This site asks one binder to satisfy two kinds of chemistry. Small and hydrophobic residues offer surfaces to pack against, but they lie among glutamates, arginines and a glutamine, whose polar groups are costly to take out of water without a new partner. The target is a LexA family protein from Lactiplantibacillus, possibly a single domain of it, and the binder is an antibody Fv.

Target sequence: MKAKRNHEMRDTIFRAWYEYYQASGIGPSYKELMVLTEIGSTSTIHRYINMLAEAGLIRYQPGKPRTVTMTTAGREYLEGMVIHD

Starting heavy and light chains: VH: DVQLQESGPSLVKPSQTLSLTCSVTGDSITYIFWSWIRKFPGNRLEYMGFVTLLGKAYYNPSLKSRISITRDTSKNQYYLDLNSVTTEDTATYYCANANLRYWGQGTLVTVSA VL: DIVLTQSPATLSVTPGNSVSLSCRASQSISSNLHWYQQKSHESPRLLIKYASTLESGIPSRFSGSGSGTDFTLSINSVETEDFGMYFCQQNQDDIYTFGGGTKLEIK

The two are predicted to dock like this:
Amino acid sequence: MKAKRNHEMRDTIFRAWYEYYQASGIGPSYKELMVLTEIGSTSTIHRYINMLAEAGLIRYQPGKPRTVTMTTAGREYLEGMVIHD
Amino acid sequence: DVQLQESGPSLVKPSQTLSLTCSVTGDSITYIFWSWIRKFPGNRLEYMGFVTLLGKAYYNPSLKSRISITRDTSKNQYYLDLNSVTTEDTATYYCANANLRYWGQGTLVTVSA
Amino acid sequence: DIVLTQSPATLSVTPGNSVSLSCRASQSISSNLHWYQQKSHESPRLLIKYASTLESGIPSRFSGSGSGTDFTLSINSVETEDFGMYFCQQNQDDIYTFGGGTKLEIK
């Protein structure tokens, strides 16, 4: 059985990013993501953002949180999560 | 760690379909998307397309309707079919993960009569 | 189509010297530019992601810079294992493109 991984938290952050972006037209800062997800540090947020980029779901400039953009694969992945919720 | 391995024929005749398999170990193919890339003689790389976690495929427009990328999640494998090949399709074919960090070893496919 | 133009096509260098390789994009790609090394009979190896972030396990003599359209890969004090092909790749679009490559060879 494949062990449950940090994908749940990665995905929670991705959904929070998307909902903020949909509501505001710009992406949240890492501090705003901390509040939205109740994660205690920006370094943890940055690690998950990097995991999203390594998975091909987003693009971003490291160190510049409002540069995150969603790939086509990222949109498909988020839509898959909605279907299965 | 993630490992990828291409397999399939090394010689294909013109007008036939080139079919390759990528076997993935160390992670499930259902969590991210997966890519096919080829390298022509002369060192030109071409990104061919990818398949998503939902099984939907996206293709380089240069390949139009000749290409199909599919997967079998029970075997943790994904596939390339390239129809109606010509000698211009002679290349080394690679499978890779979404951000092209992990690559297979590559397989040379020669198209000749 | 985002075209990546690499120069020079071939670069001859004596080990110990430093070099810079250029990649220019036909339109702005922000920092969505990545560098790969490919040695003979090997698969490409990621060196630099997002223009300037060194991949884990890559020697610190490699570095990357640039944004927008002009990008540079630098190798300080080239070692004999560094000879081979170098490619840039963009992920600004979902269908990636690669540069034509720079061959780094011994002088």

Every structure and outcome here is a computational prediction, untested by experiment. Residues are numbered sequentially along each chain, without an antibody numbering scheme.

At the start, the heavy chain mainly meets the target's helices, around E54, A55, A73, E76 and Y77, while the light chain mainly meets the loop bearing R59, Q61 and P62. Each step mutates the best design so far, called the incumbent, and is judged against it.

## Step 1: heavy-chain Y31F and light-chain Q92P

The predicted verdict on heavy-chain Y31F with light-chain Q92P is an impaired binder. In the incumbent, Y31 in CDR-H1 packs against target K2 and H7, and the backbone of Q92 in CDR-L3 hydrogen-bonds to target R59. Phenylalanine removes a hydroxyl and proline constrains the backbone, but the variant has no reliable pose, and neither mutation can be singled out.

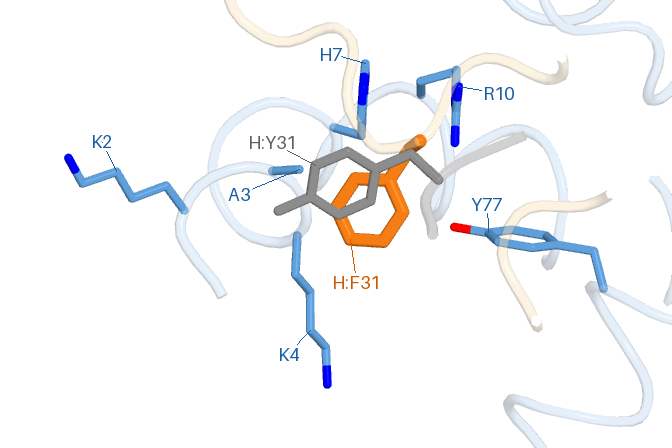
Heavy-chain Y31F near target K2, H7 and R10, with the old side chain gray, the new one orange and target residues blue. Here and below, any dashes link polar atoms that lie close in one sampled model; some don't hold up in repeat predictions, and the text doesn't count them.

## Step 2: heavy-chain Y31S

The modeled complex suggests that heavy-chain Y31S tightens binding. The tyrosine lies against target K2 and H7, whereas serine only grazes H7 and R10. Less contact does not itself explain a gain, though a small polar residue may be easier to accommodate beside this basic stretch than a ring. Y31S joins the incumbent.

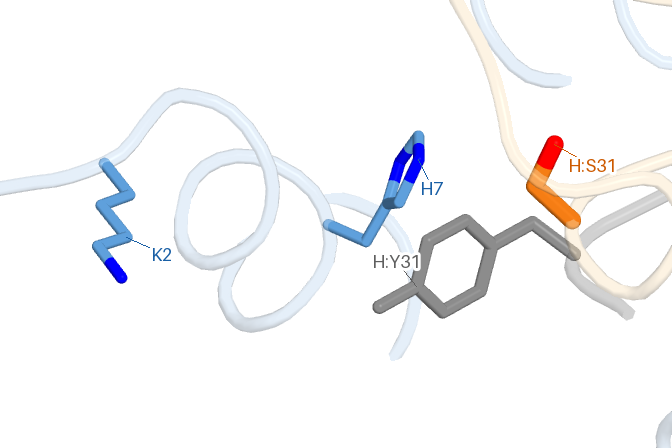
Heavy-chain Y31S with target K2 and H7.

## Step 3: heavy-chain F33L

Heavy-chain F33L produces looser predicted binding than the incumbent. F33, in CDR-H1, rests on target G56 and A73, whose minimal side chains leave room for a flat ring. The variant cannot be placed with confidence, but a smaller, branched leucine plausibly covers this surface less well. F33 stays.

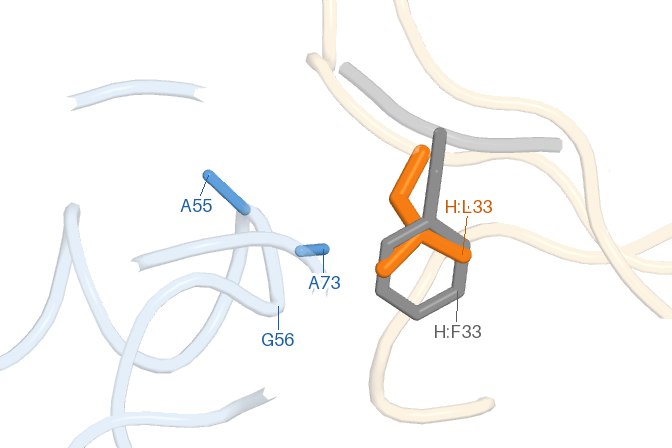
Heavy-chain F33L with target A55, G56 and A73.

## Step 4: heavy-chain L53D

Against the incumbent, heavy-chain L53D is predicted to make a poorer binder. L53, in CDR-H2, packs against target L57 and Y77. No dependable pose emerges for aspartate, whose charge probably finds little compensation on this hydrophobic patch. The mutation is dropped.

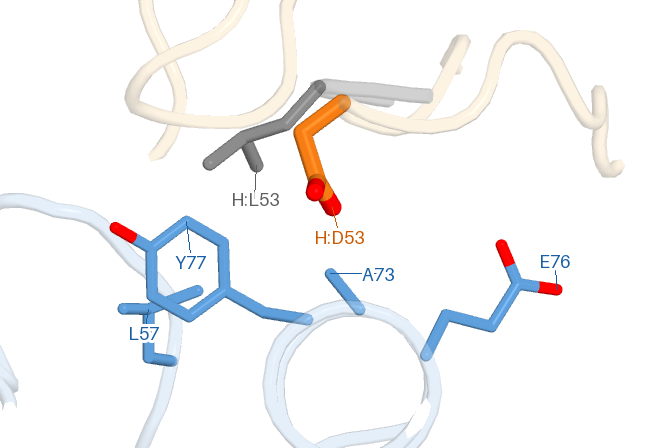
Heavy-chain L53D with target L57, E76 and Y77.

## Step 5: heavy-chain L53I

For heavy-chain L53I, the computed verdict is an impaired binder. Isoleucine matches leucine in size and hydrophobicity but branches closer to the backbone. Its pose is uncertain, so we can only infer that packing against target L57 and Y77 depends on shape as well as greasiness. Leucine stays.

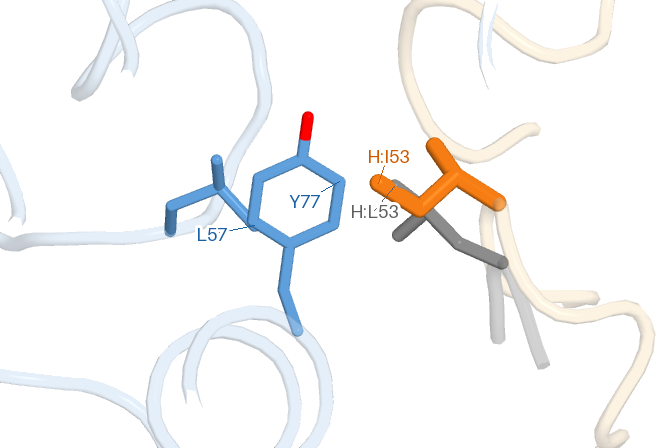
Heavy-chain L53I with target L57 and Y77.

## Step 6: heavy-chain K56L and light-chain Y50N

Modeling suggests that heavy-chain K56L with light-chain Y50N loosens binding greatly. In the incumbent, K56 in CDR-H2 lies against target E76, and Y50 in CDR-L2 covers target R59, Y60 and P62. The pair removes both a positive charge beside an acid and a broad aromatic surface. Either loss could matter, and the variant gives no trustworthy pose. Neither mutation is kept.

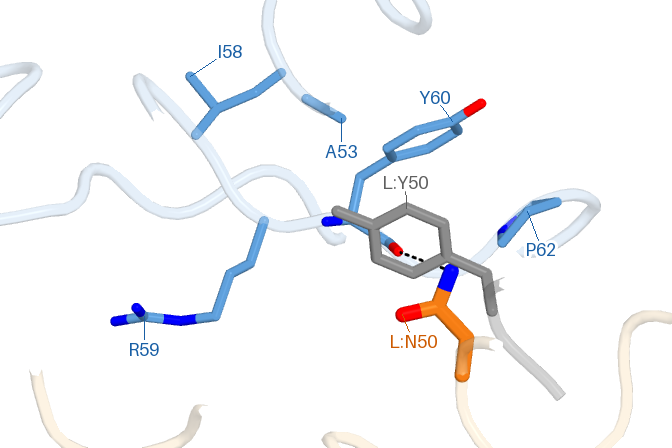
Light-chain Y50N with target R59, Y60 and P62.

## Step 7: heavy-chain L54I and light-chain K49Y

Heavy-chain L54I with light-chain K49Y yields looser predicted binding. L54 in CDR-H2 packs against target E76, while K49, a framework residue, forms a salt bridge with target E54. Tyrosine cannot supply that charge, and isoleucine reshapes the packing surface. With two mutations and an unresolved pose, the cause remains open, and the incumbent stands.

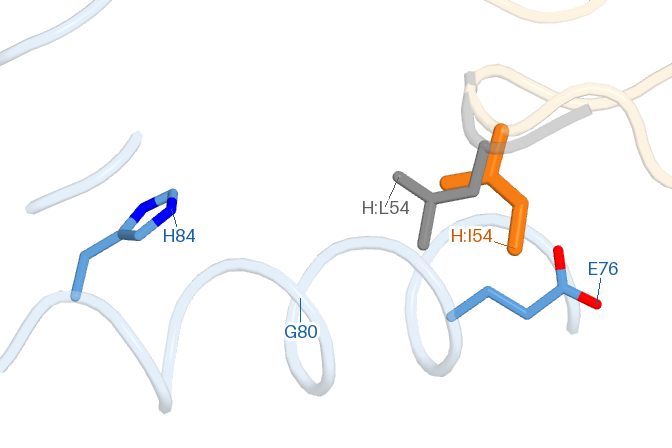
Heavy-chain L54I with target E76, G80 and H84.

## Step 8: heavy-chain L53F

Heavy-chain L53F is predicted to leave a far poorer binder than the incumbent. The ring is hydrophobic, but it may be too large or rigid for the space leucine occupies against target L57 and Y77. This is an inference, since the variant has no well-defined pose. Leucine is retained.

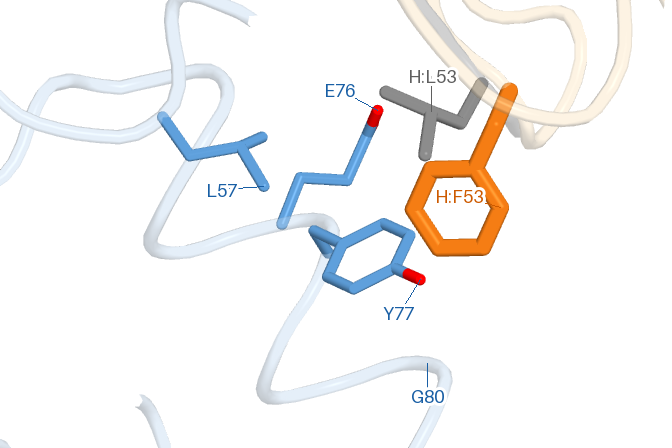
Heavy-chain L53F with target L57, E76 and Y77.

## Step 9: heavy-chain K56R

The predicted verdict on heavy-chain K56R is a roughly equivalent binder. Lysine packs against target E76, and arginine keeps that contact while adding a salt bridge. Such a bridge can gain little when both partners are already well hydrated, which may be the case here. The incumbent keeps its lysine.

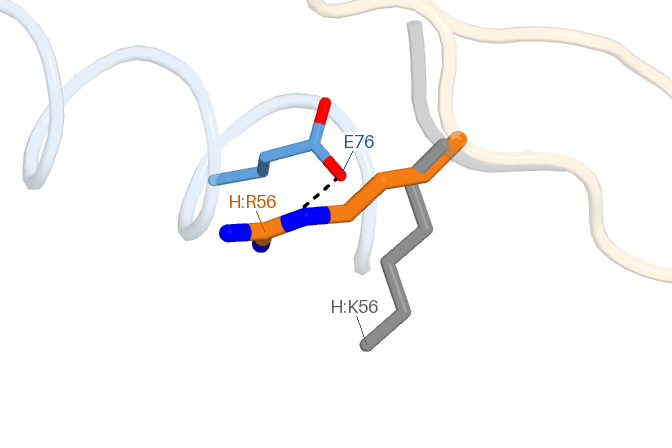
Heavy-chain K56R with target E76.

## Step 10: light-chain S30L and N32L

In the modeled complex, light-chain S30L with N32L tightens binding. Both sit in CDR-L1. S30 only brushes target Q61, whereas L30 packs against it, and L32 takes over the packing of N32 against target R59. Arginine and glutamine have nonpolar stems that leucine can cover, which may explain the gain.

Meanwhile, light-chain S31 stops packing against target Q61, and light-chain Y50 against target Y60. Both leucines are carried forward, with their separate contributions unknown.

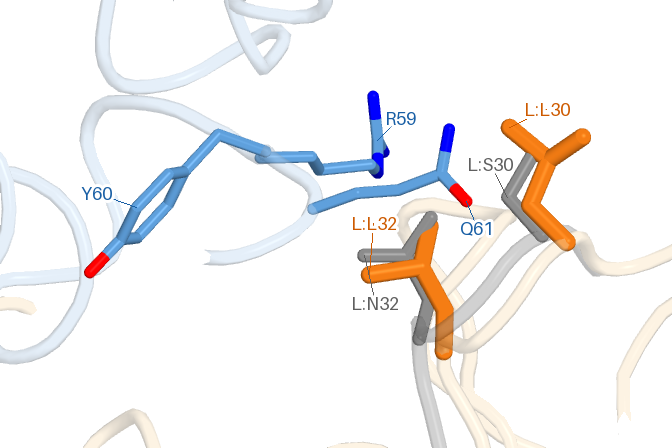
Light-chain S30L and N32L with target R59, Y60 and Q61.

## Step 11: heavy-chain N99D

Heavy-chain N99D produces tighter predicted binding than the incumbent. This CDR-H3 position packs against target E54 both before and after, but aspartate brings a negative charge close to the glutamate. That would ordinarily be repulsive, so the contacts do not explain the result. N99D enters the incumbent.

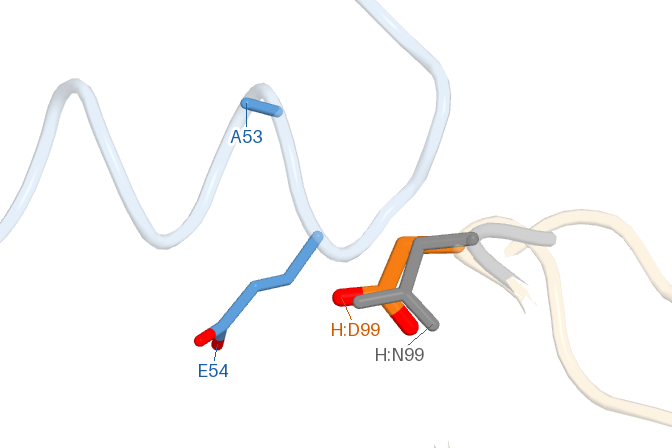
Heavy-chain N99D with target A53 and E54.

## Step 12: light-chain L32F

Against the incumbent, light-chain L32F is predicted to make a much poorer binder. Leucine packs against target R59 alone, while phenylalanine also reaches Y60 and Q61. Touching more residues need not mean fitting better, and the ring may crowd a loop that accommodates the smaller asparagine and leucine. L32 stays.

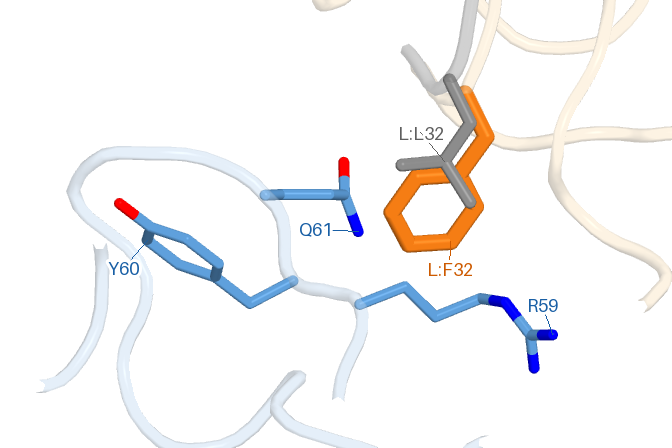
Light-chain L32F with target R59, Y60 and Q61.

## Step 13: heavy-chain L54N

For heavy-chain L54N, the computed verdict is an impaired binder. In the incumbent, L54 now packs against both E76 and Y77 of the target. Asparagine stays against E76 and hydrogen-bonds to its backbone, but loses Y77. The new bond apparently does not repay the lost hydrophobic contact, and leucine remains.

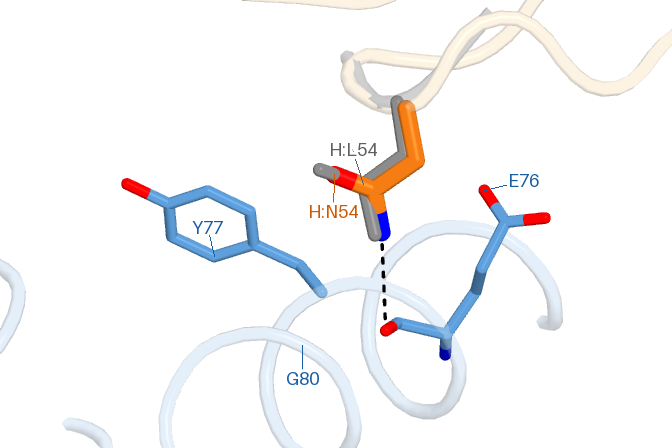
Heavy-chain L54N with target E76, Y77 and G80.

## Step 14: light-chain S31T and T53R

The model suggests that light-chain S31T with T53R tightens binding. In the incumbent, S31 in CDR-L1 hydrogen-bonds to target Q61 and is again packed against it. Threonine keeps a hydrogen bond and adds another through its backbone, in place of the packing.

In CDR-L2, T53 has no persistent target contact, whereas the longer arginine reaches target P62 and packs against it. Either mutation could strengthen the hold on this loop, and they are carried forward together.

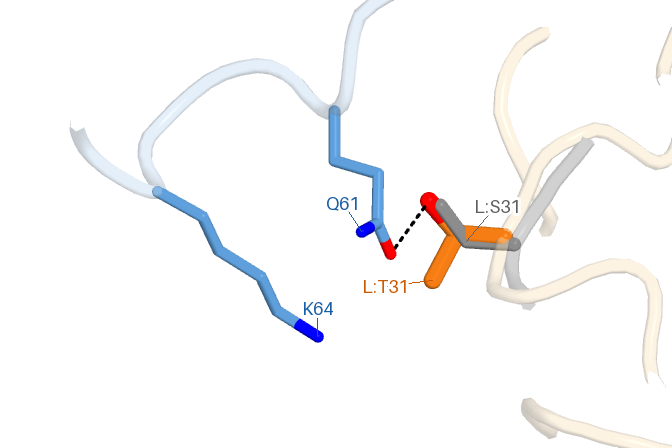
Light-chain S31T with target Q61 and K64.

## Step 15: heavy-chain L53D

Heavy-chain L53D, now made on the updated incumbent, gives much looser predicted binding. Aspartate makes no lasting contact with the target, and heavy-chain I32 takes up the packing against target L57 and Y77. The backbone hydrogen bond to target A55 shifts from heavy-chain F33 to I32.

Heavy-chain S31 also loses a backbone hydrogen bond to target R10, and heavy-chain L54 loses target Y77. These shifts suggest that L53 helps seat both CDR-H1 and CDR-H2. The incumbent is unchanged.

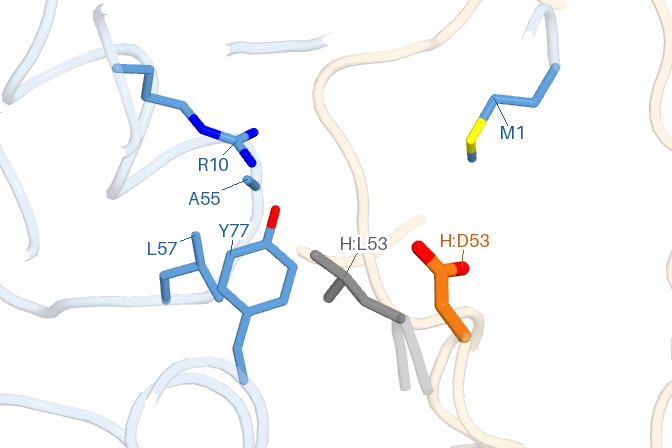
Heavy-chain L53D with target R10, A55, L57 and Y77.

## Step 16: heavy-chain L53P and light-chain N91S

Heavy-chain L53P with light-chain N91S is predicted to leave a poorer binder. Proline still meets target Y77 but no longer reaches L57, and neighboring heavy-chain L54 loses its own contact with Y77. In CDR-L3, serine preserves the backbone hydrogen bond that N91 makes to target R59. The lost packing points toward the proline, although N91S is not tested alone. Neither is kept.

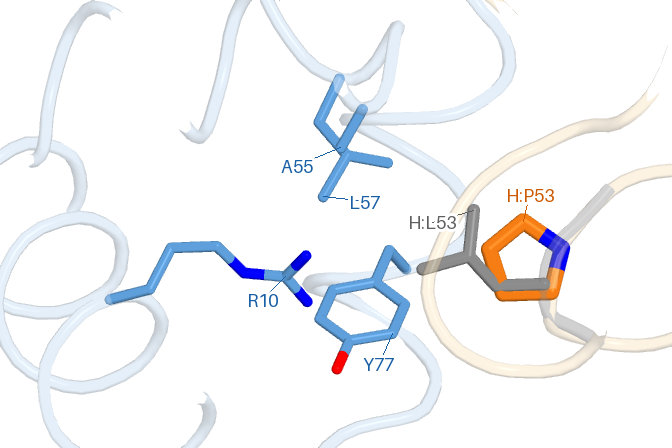
Heavy-chain L53P with target A55, L57 and Y77.

## What this target wants

The best design is the incumbent from step 14, carrying heavy-chain Y31S and N99D and light-chain S30L, S31T, N32L and T53R. It is predicted to bind far better than the starting design, with a confidently modeled interface.

Final heavy and light chains: VH: DVQLQESGPSLVKPSQTLSLTCSVTGDSITSIFWSWIRKFPGNRLEYMGFVTLLGKAYYNPSLKSRISITRDTSKNQYYLDLNSVTTEDTATYYCANADLRYWGQGTLVTVSA VL: DIVLTQSPATLSVTPGNSVSLSCRASQSILTLLHWYQQKSHESPRLLIKYASRLESGIPSRFSGSGSGTDFTLSINSVETEDFGMYFCQQNQDDIYTFGGGTKLEIK

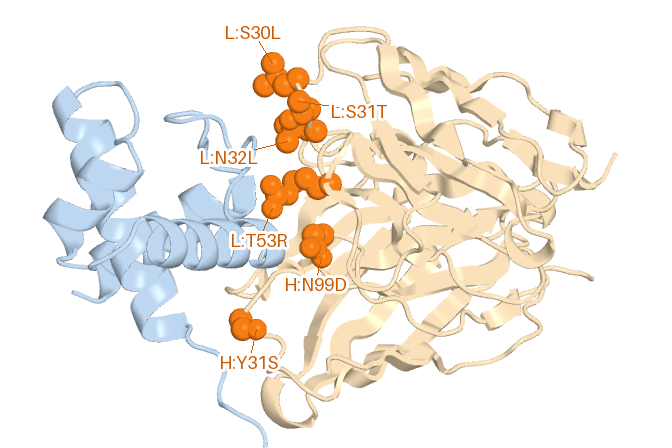
The whole final complex, with the target pale blue, the binder pale orange and side chains that differ from the start shown as orange spheres.

On the heavy chain, the predictions favor closely fitted hydrophobic side chains: phenylalanine at 33 over target G56 and A73, leucine at 53 against target L57 and Y77, and leucine at 54 against target E76 and Y77. Position 53 fares worse with every replacement tried, even isoleucine. Small, polar serine is preferred to tyrosine at 31, and lysine and arginine serve about equally at 56. Aspartate is favored over asparagine at 99, for reasons the contacts leave unclear.

On the light chain, the predictions favor the leucine pair at 30 and 32, against target Q61 and R59. They also favor hydrogen-bonding threonine at 31 together with arginine at 53, which joins light-chain Y50 on target P62.

A polar network completes the modeled interface, though its importance is not tested in isolation. Target R59 hydrogen-bonds to the backbone of light-chain N91 and Q92 and forms a salt bridge with light-chain D94, which also bonds to target T72. Heavy-chain R101 pairs with target E54, and heavy-chain T52 and Y58 hydrogen-bond to target E76.

The predictions argue against a negative charge at heavy-chain 53, against phenylalanine there or at light-chain 32, and against trading the packing of heavy-chain L54 for a hydrogen bond. Across this site, they favor side chains that fit the space over those that merely add contacts.